Biochemist: What surface does this nanobody cover on its target, a CBS domain-containing protein from Bacillota?

The target sequence: MSLYLDKGVGILHDRLVKEVMVPINVYPVINKNATIGEAINVLKKTFKILPNNVLTGYRSIIVLDDNKEIVGILTIRSLLKAIEMEAHNEKTLSTIASWALFFTKSKMDKHLNIQVKDIMRSLEIAYVYENETITTAVHTILTKQVNSLPVIEKPAVTELTMGEYPLENNKVIGIIRAIDIFNIIGDVLEVDDKVITFPVKMSKKPF

The starting nanobody: EVQLVESGGGVVQPGGSLRLSCVASRIIYGLGRMAWYRQTPGNQRDWLATITSGGTTRYADSVKGRFTVSRDNAKNTVYLQMNSLRPEDTALYYCRDYFRDYWGQGTLVTVSS

Backbone model:
Amino acid sequence: MSLYLDKGVGILHDRLVKEVMVPINVYPVINKNATIGEAINVLKKTFKILPNNVLTGYRSIIVLDDNKEIVGILTIRSLLKAIEMEAHNEKTLSTIASWALFFTKSKMDKHLNIQVKDIMRSLEIAYVYENETITTAVHTILTKQVNSLPVIEKPAVTELTMGEYPLENNKVIGIIRAIDIFNIIGDVLEVDDKVITFPVKMSKKPF
Amino acid sequence: EVQLVESGGGVVQPGGSLRLSCVASRIIYGLGRMAWYRQTPGNQRDWLATITSGGTTRYADSVKGRFTVSRDNAKNTVYLQMNSLRPEDTALYYCRDYFRDYWGQGTLVTVSS
């Protein structure tokens, strides 16, 4: 028992974020000036239905500026939050009535024109470096109340003109997700042979 | 709709103080890196101070020790406390959301003897 616990802690403690992250180049992208309607379409195109009728797909879009530099992350939660906020502009309506009004044809077209940059999570709000541990990533995920973090390349030391904004010297190279970390935790528990299996098949592919 | 609104400008005597505010629209998810700039007629906007989402601050040499930037993330607001004001601080003051590239309309500060 204690040997398994020590090995499990060693696996989690020794694993670097870059070893677990999803590389940035597999993610869908969108320009910061695009609409949330366009963002919804981009995410929906990644969706597919598995044999057990389970929907899978990407849960995040990478937001780019006009120079193709990454400026933020847009998530399904971000999109749902924007819809809820716009639905509640009618202060006298119930939550259900407010959502119904949002999805009326005339109102839906208006609300789908909100810009991605307004609802995106800016990079500085939550991030980790590639050479930090996954336990650091877990701590940041929990304290920042997010489910994924952009992974930043280790700072370059050769950029003399970039001095005041260290993130401007560093590229986003991936996304580390709570689900990827949880998968590693599950692998550790399966080595113990005491893991309770679910009756349904879990996806083995990153989204 | 206006995404950033500055306020708190006005007329003050040399040596006086002012506190500027920059409030973001409620649709803005959360403020990241924010900065303050100022502009005098016929000149480009000058950078004054930056604050990251985590609260790390940097200042231009011309205002270091006199100006303090701070933030209240719950209110989507950034502040600029200006002390020991001088006539050359007279300018239109702007806040900027760095990653969204939004600028406010500006608030005028006049320091007159």
């Amino acid at each position: 028992m204690s040997l398994y616990l020590d090995k499990g802690v060693g696996i989690l403690h020794d694993r670097l974020v870059k070893e677990v992250m999803v590389p940035i180049n597999v993610y869908p992208v969108i320009n910061k000036n695009a609409t949330i309607g366009e963002a919804i379409n981009v995410l929906k195109k990644t969706f597919k239905i598995l044999p057990n009728n389970v929907l899978t797909g990407y849960r995040s879009i990478i937001v780019l500026d006009d120079n193709k530099e990454i400026v933020g992350i847009l998530t399904i939660r971000s999109l749902l939050k924007a819809i809820e906020m716009e639905a509640h502009n009618e202060k006298t309506l119930s939550t259900i009535a407010s959502w119904a009004l949002f999805f009326t044809k005339s109102k839906m077209d208006k609300h789908l024109n909100i810009q991605v940059k307004d609802i995106m999570r800016s990079l500085e709000i939550a991030y980790v470096y590639e050479n930090e541990t996954i336990t650091t990533a877990v701590h940041t995920i929990l304290t920042k109340q997010v489910n994924s973090l952009p992974v930043i390349e280790k700072p370059a030391v050769t950029e003399l003109t970039m001095g005041e904004y260290p993130l401007e010297n560093n590229k986003v190279i991936g996304i580390i997700r709570a689900i990827d970390i949880f998968n590693i935790i599950g692998d550790v528990l399966e080595v113990d042979d005491k893991v309770i299996t679910f009756p349904v098949k879990m996806s083995k592919k990153p989204f | 709709e206006v995404q950033l609104v500055e306020s708190g400008g006005g007329v003050v005597q040399p040596g006086g103080s002012l506190r500027l505010s920059c409030v973001a629209s409620r649709i803005i998810y959360g403020l990241g890196r924010m900065a303050w700039y100022r502009q005098t007629p016929g000149n480009q906007r000058d950078w004054l101070a930056t604050i990251t989402s985590g609260g790390t601050t940097r200042y231009a040499d011309s205002v270091k020790g006199r100006f303090t930037v701070s933030r209240d993330n719950a209110k989507n607001t950034v502040y600029l406390q200006m002390n020991s004001l001088r006539p050359e601080d007279t300018a239109l003051y702007y806040c900027r959301d760095y990653f969204r590239d939004y600028w406010g309309q500006g608030t005028l500060v006049t320091v007159s003897s």

Structural biologist: Numbering each chain sequentially, it covers the target's helical residues around Met85 and Asp118, the loop from Met120 to Ile125, and another loop around Tyr165. These structures and binding effects are model predictions, and experiments might show something different.

Biochemist: Take the nanobody's Arg100 to Gln, in CDR3.

Structural biologist: Arg100 lies against the target's Lys117 and hydrogen-bonds to the backbone of Lys117, Asp118 and Met120. The variant scores far below the starting design, with no reliable placement on the target. Glutamine probably lacks the reach and charge to engage those backbone carbonyls.

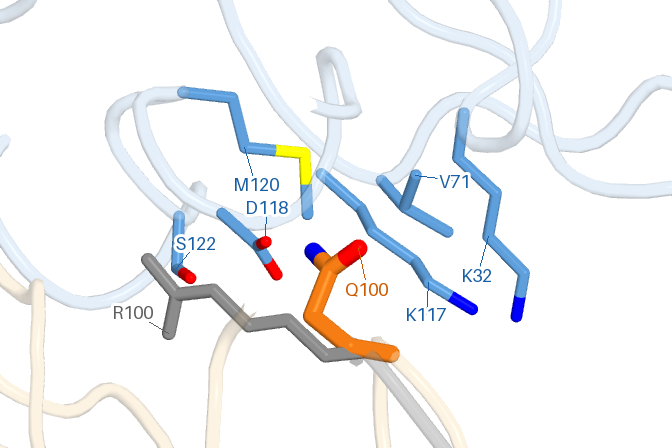
Arg100 to Gln, overlaid on the earlier pose near Lys117, Asp118 and Met120, with the old side chain gray, the new one orange and target residues blue. Here and below, any dashes link polar atoms that lie close in one sampled model; a bond that most other predictions lack is treated as absent in the text.

Biochemist: What about Ser53 to Thr with Thr56 to Ala, in CDR2?

Structural biologist: Ser53 touches the target's Glu124 and Ile125 and hydrogen-bonds to the Glu124 backbone, while Thr56 has no stable partner. The pair scores about level with the start, which remains the working design. Thr53 keeps both neighbors but loses the hydrogen bond, and Ala56 meets the target's Glu164. Small gains and losses may cancel.

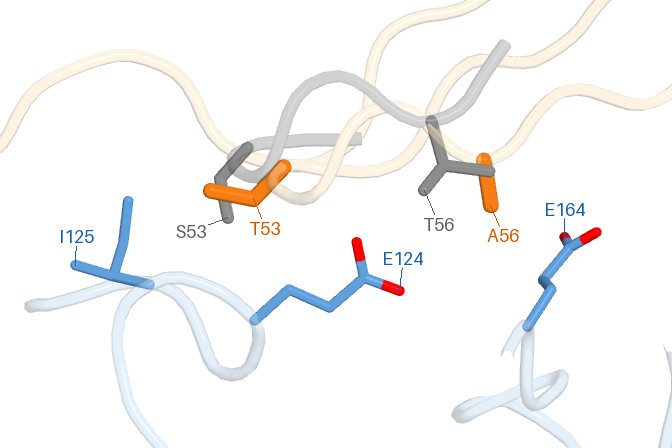
Ser53 to Thr and Thr56 to Ala, with the target's Glu124, Ile125 and Glu164.

Biochemist: And Arg26 to Gln, in CDR1?

Structural biologist: Arg26 rests on the target's Met85 and hydrogen-bonds to Asn89. Again the variant is roughly even with the working design, and it is not kept. Gln26 only grazes Met85, so the arginine's contacts seem to contribute little.

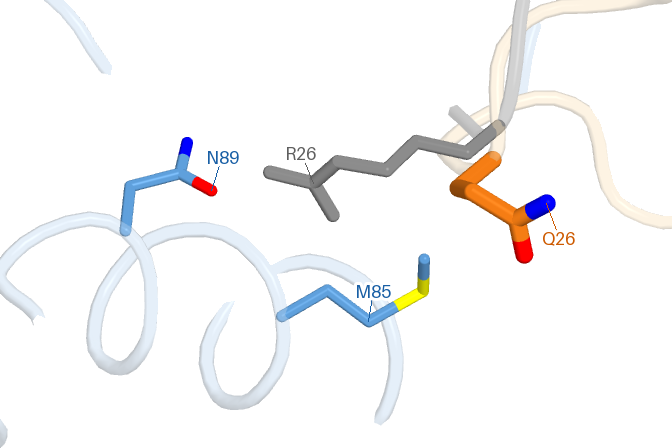
Arg26 to Gln beside the target's Met85 and Asn89.

Biochemist: Next, Thr52 to Tyr together with Phe99 to Asp.

Structural biologist: Both old residues touch the target's Glu124, and Phe99, in CDR3, also covers Val71 and Ser122. This round scores far below the working design and gives no trustworthy pose. Aspartate would replace a hydrophobic ring with negative charge beside Glu124, and tyrosine may crowd CDR2. Either could be responsible.

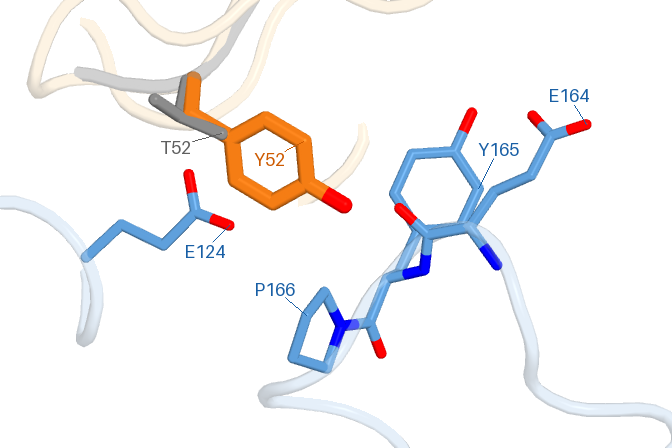
Thr52 to Tyr, overlaid on the earlier pose near the target's Glu124, Glu164 and Tyr165.

Biochemist: How about Thr52 to Ser with Tyr98 to Gly?

Structural biologist: Thr52 sits against Glu124, as before, and Tyr98 in CDR3 makes no lasting target contact. The result falls below the working design, and the binder's placement is uncertain. Glycine may loosen CDR3, or the threonine's methyl may be missed, but the effects cannot be separated.

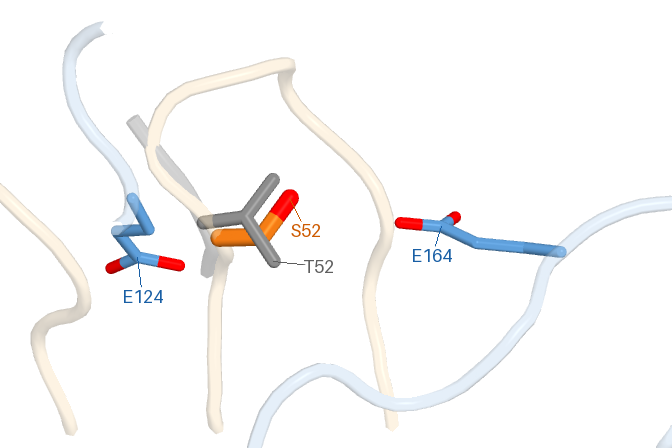
Thr52 to Ser near the target's Glu124 and Glu164.

Biochemist: What happens with Ile28 to Leu and Tyr98 to Trp?

Structural biologist: Ile28, in CDR1, touches the target's Asp118, while Tyr98 has no steady partner. The pair scores far above the start and becomes the working design. The pose shifts, with Leu28 nestling among the target's Lys81, Ala82, Met85 and Ile119 and hydrogen-bonding through its backbone to Lys81. The binder's Tyr29 trades a backbone hydrogen bond with Asp118 for bonding to Ser78. Leucine plausibly suits this largely nonpolar patch. Trp98 has no consistent target contact but could shape CDR3, so neither substitution gets sole credit.

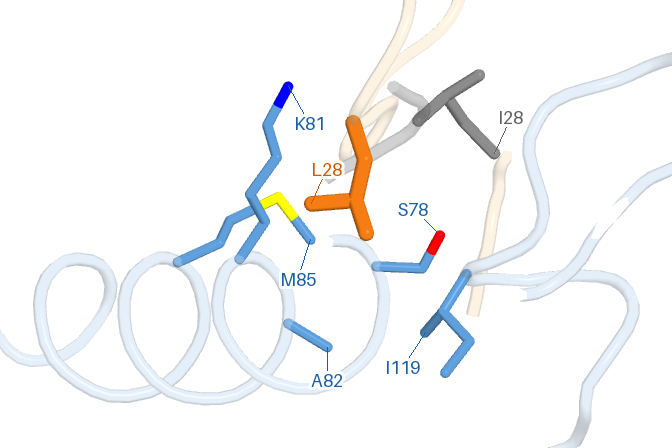
Ile28 to Leu, with the old binder overlaid on the new pose, among the target's Lys81, Ala82, Met85 and Ile119.

Biochemist: On that background, Arg100 to Phe?

Structural biologist: Arg100 now hydrogen-bonds to the target's Ser122 and the backbone of Lys117 and Met120, still lying along Lys117. Phenylalanine scores far below it, and no dependable pose emerges. Taken with glutamine, this suggests that the site needs a long, positively charged hydrogen-bond donor.

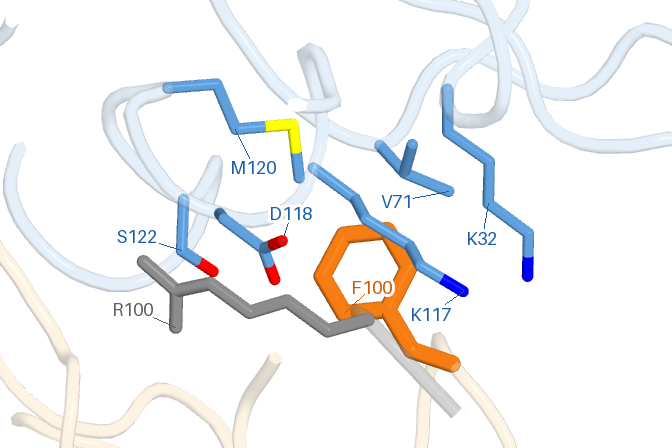
Arg100 to Phe near the target's Lys117, Met120 and Ser122.

Biochemist: And its neighbor, Phe99 to Met?

Structural biologist: Phe99 spreads over the target's Val71, Ser122, Leu123 and Glu124. The substitution lands far below the working design. Met99 keeps Val71 and Ser122 and reaches Leu167, but leaves Leu123 and Glu124, and the binder's Arg100 loses its bond to Ser122. Hydrophobicity alone seems insufficient, and a broad, rigid ring probably fills this site better.

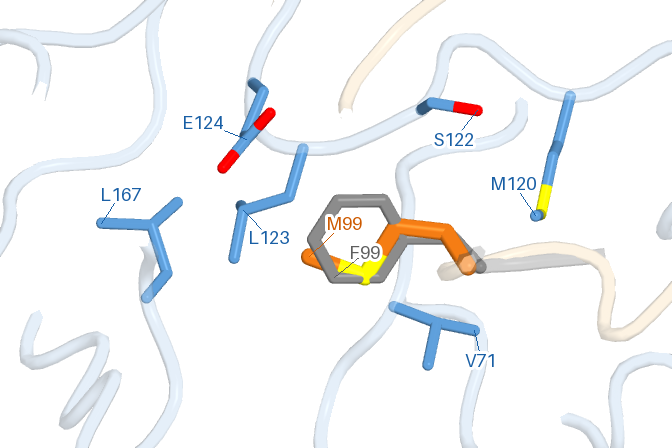
Phe99 to Met with the target's Val71, Ser122, Leu123, Glu124 and Leu167.

Biochemist: Back in CDR1, Tyr29 to Asp with Gly30 to Lys?

Structural biologist: Tyr29 hydrogen-bonds to the target's Ser78 and packs against it, Lys81, Met120 and Arg121. Gly30 just brushes Ile125. Together the substitutions score far below the working design. The binder adopts a different pose, in which neither new residue holds a contact. Losing the well-packed ring is a likely cause, though replacing glycine could also distort the loop.

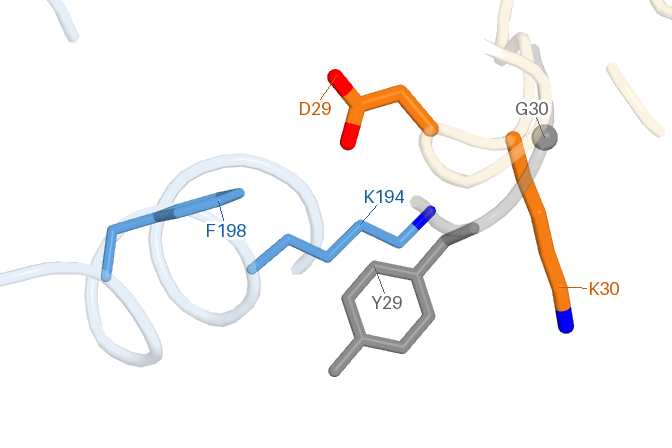
Tyr29 to Asp and Gly30 to Lys, with the old binder overlaid on the new pose, and the target's Lys194 and Phe198.

Biochemist: What of Leu31 to Lys with Ser53 to Lys?

Structural biologist: Leu31, in CDR1, skims the target's Ile125, and Ser53 hydrogen-bonds to the Glu124 backbone. This variant scores far below the working design. It docks differently, with Lys53 forming a salt bridge to the target's Glu190 and Lys31 finding no stable partner. Long, charged side chains may not fit the original site, and a salt bridge elsewhere does not appear to compensate.

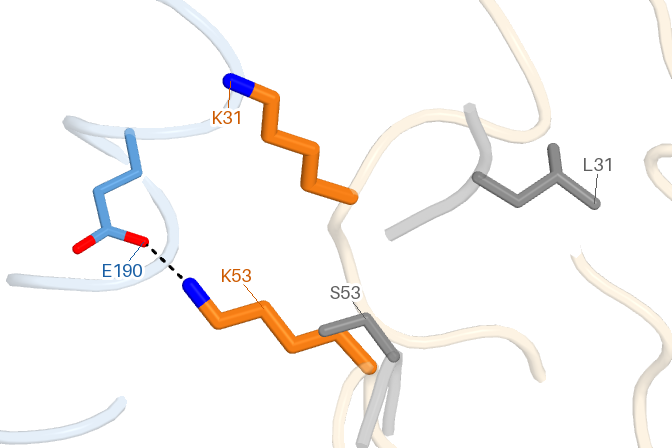
Ser53 to Lys and Leu31 to Lys, with the old binder overlaid on the new pose, and the target's Glu190.

Biochemist: Then Thr50 to Leu, in CDR2.

Structural biologist: Thr50 touches the target's Tyr165 in the starting design but has no steady contact in the current pose. Leucine scores above it and is carried forward. Leu50 packs against Tyr165 and Leu167. The binder's Trp47 and Trp98 also settle onto Leu167, and its framework Lys64 forms a salt bridge with Glu164. The larger nonpolar side chain seems to complete a hydrophobic cluster around this target loop.

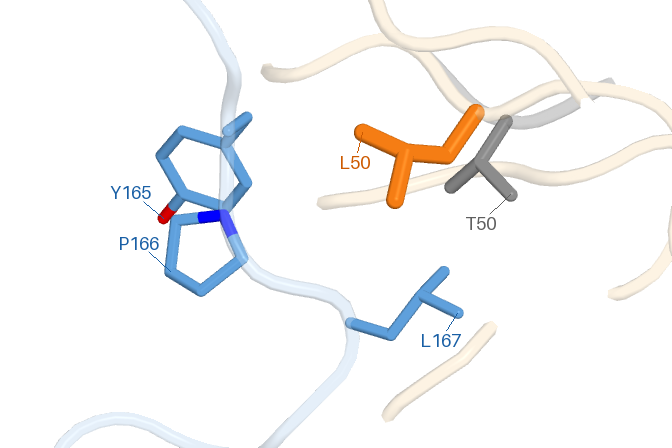
Thr50 to Leu beside the target's Tyr165, Pro166 and Leu167.

Biochemist: How do Gly32 to Ser and Arg58 to Gly fare?

Structural biologist: Gly32, in CDR1, hardly reaches the target's Ile125. Arg58, in CDR2, forms a salt bridge with Glu164, hydrogen-bonds to the Tyr165 backbone and leans on Leu167. The combination scores below the working design. Ser32 gains packing on Ile125, but Gly58 touches nothing consistently, and the binder's Arg33, Trp47 and Thr52 lose packing on Tyr165 or Leu167. Removing the arginine probably loosens the hold on that loop, although the serine may contribute.

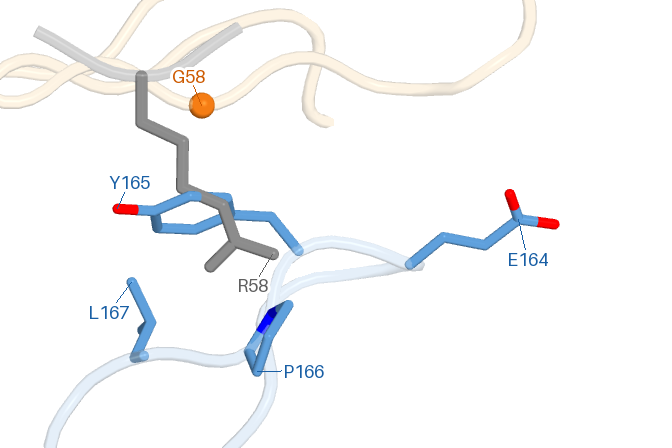
Arg58 to Gly with the target's Glu164, Tyr165 and Leu167.

Biochemist: And Tyr102 to Val, at the end of CDR3?

Structural biologist: Tyr102 lies against the target's Lys117 and Asp118 and hydrogen-bonds to Asp118. With valine, the design drops below the working one. Val102 makes only a glancing contact with Lys117. It presumably is too short to replace the ring's packing, and it has no hydroxyl to offer the aspartate.

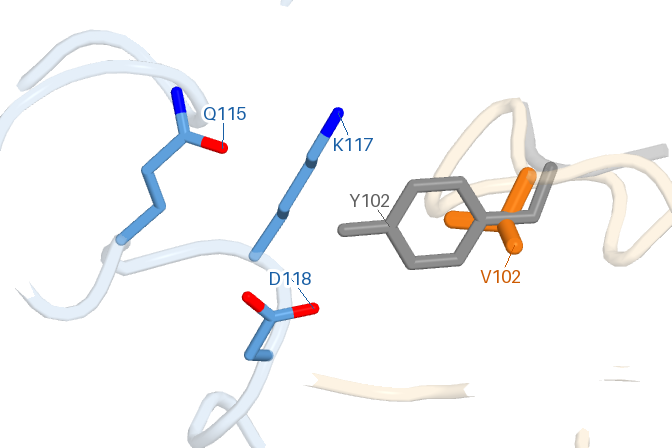
Tyr102 to Val near the target's Gln115, Lys117 and Asp118.

Biochemist: What about Gly54 to Asp, in CDR2?

Structural biologist: Gly54 has no regular contact with the target. The substitution scores far below the working design, leaving no credible pose. The contacts do not explain this. The turn may need glycine's flexibility, or negative charge may be unwelcome near an acidic surface.

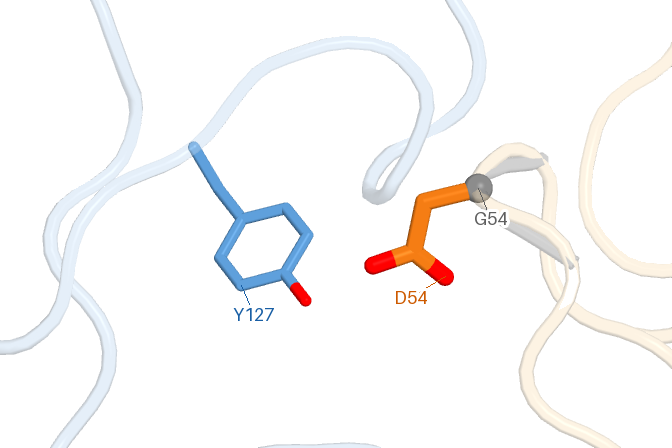
Gly54 to Asp, overlaid on the earlier pose, with the target's Tyr127.

Biochemist: And Thr56 to Ala, this time alone?

Structural biologist: Thr56 now packs on the target's Tyr165. Alanine scores far below it. Ala56 touches Gly163 instead, while the binder's Arg33 and Leu50 lose Tyr165 and Trp47 loses Leu167. In the earlier, roughly neutral round with Ser53 to Thr, Thr56 had no steady partner. It seems to matter once it belongs to the cluster around Tyr165.

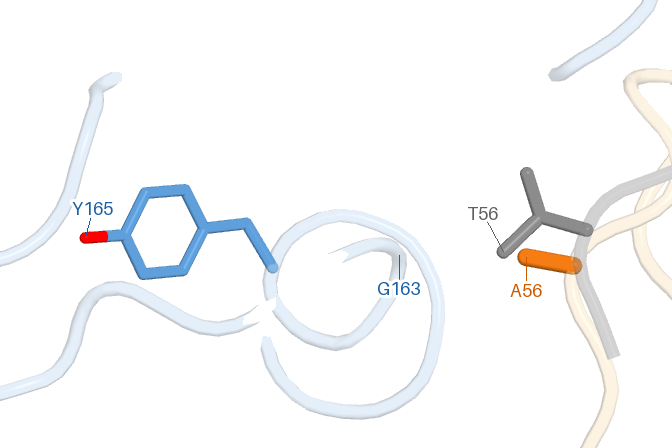
Thr56 to Ala beside the target's Gly163 and Tyr165.

Biochemist: Which design comes out best overall?

Structural biologist: The one carrying Ile28 to Leu, Thr50 to Leu and Tyr98 to Trp. It scores far above the start, with moderate confidence in its predicted interface.

Its sequence: EVQLVESGGGVVQPGGSLRLSCVASRILYGLGRMAWYRQTPGNQRDWLALITSGGTTRYADSVKGRFTVSRDNAKNTVYLQMNSLRPEDTALYYCRDWFRDYWGQGTLVTVSS

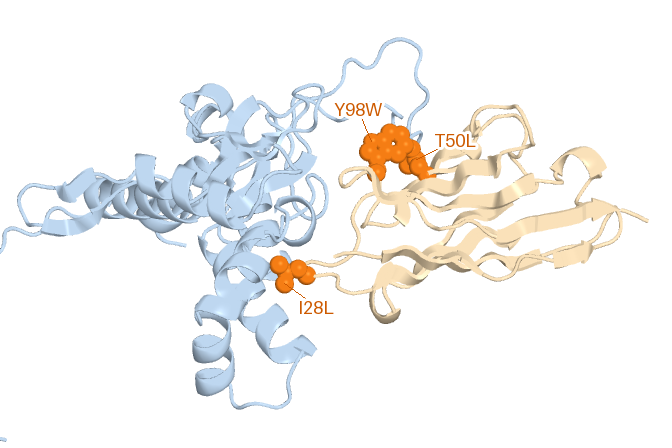
The final complex, with the target pale blue, the binder pale orange and side chains that differ from the start as orange spheres.

Biochemist: So what does this target want from a binder?

Structural biologist: In CDR3, the predictions favor Phe99 over the target's Val71 and Ser122 to Glu124, Arg100 bonding to Ser122 and the Lys117 backbone, and Tyr102 reaching Asp118. Against the target's Tyr165 and Leu167, they favor hydrophobic Leu50 with Thr56 alongside. Less certainly, because these positions change only in pairs, they favor Leu28 against Met85 and Ile119, Tyr29 by Ser78, Trp98 on Leu167, and Arg58 paired with Glu164.

Position 26 looks tolerant, at least in the starting pose. The predictions argue against replacing the interface rings with smaller or more flexible side chains, removing Arg100, trimming the packing around Tyr165, or introducing charge at Gly54 or in the pairs at positions 29 and 30 or 31 and 53.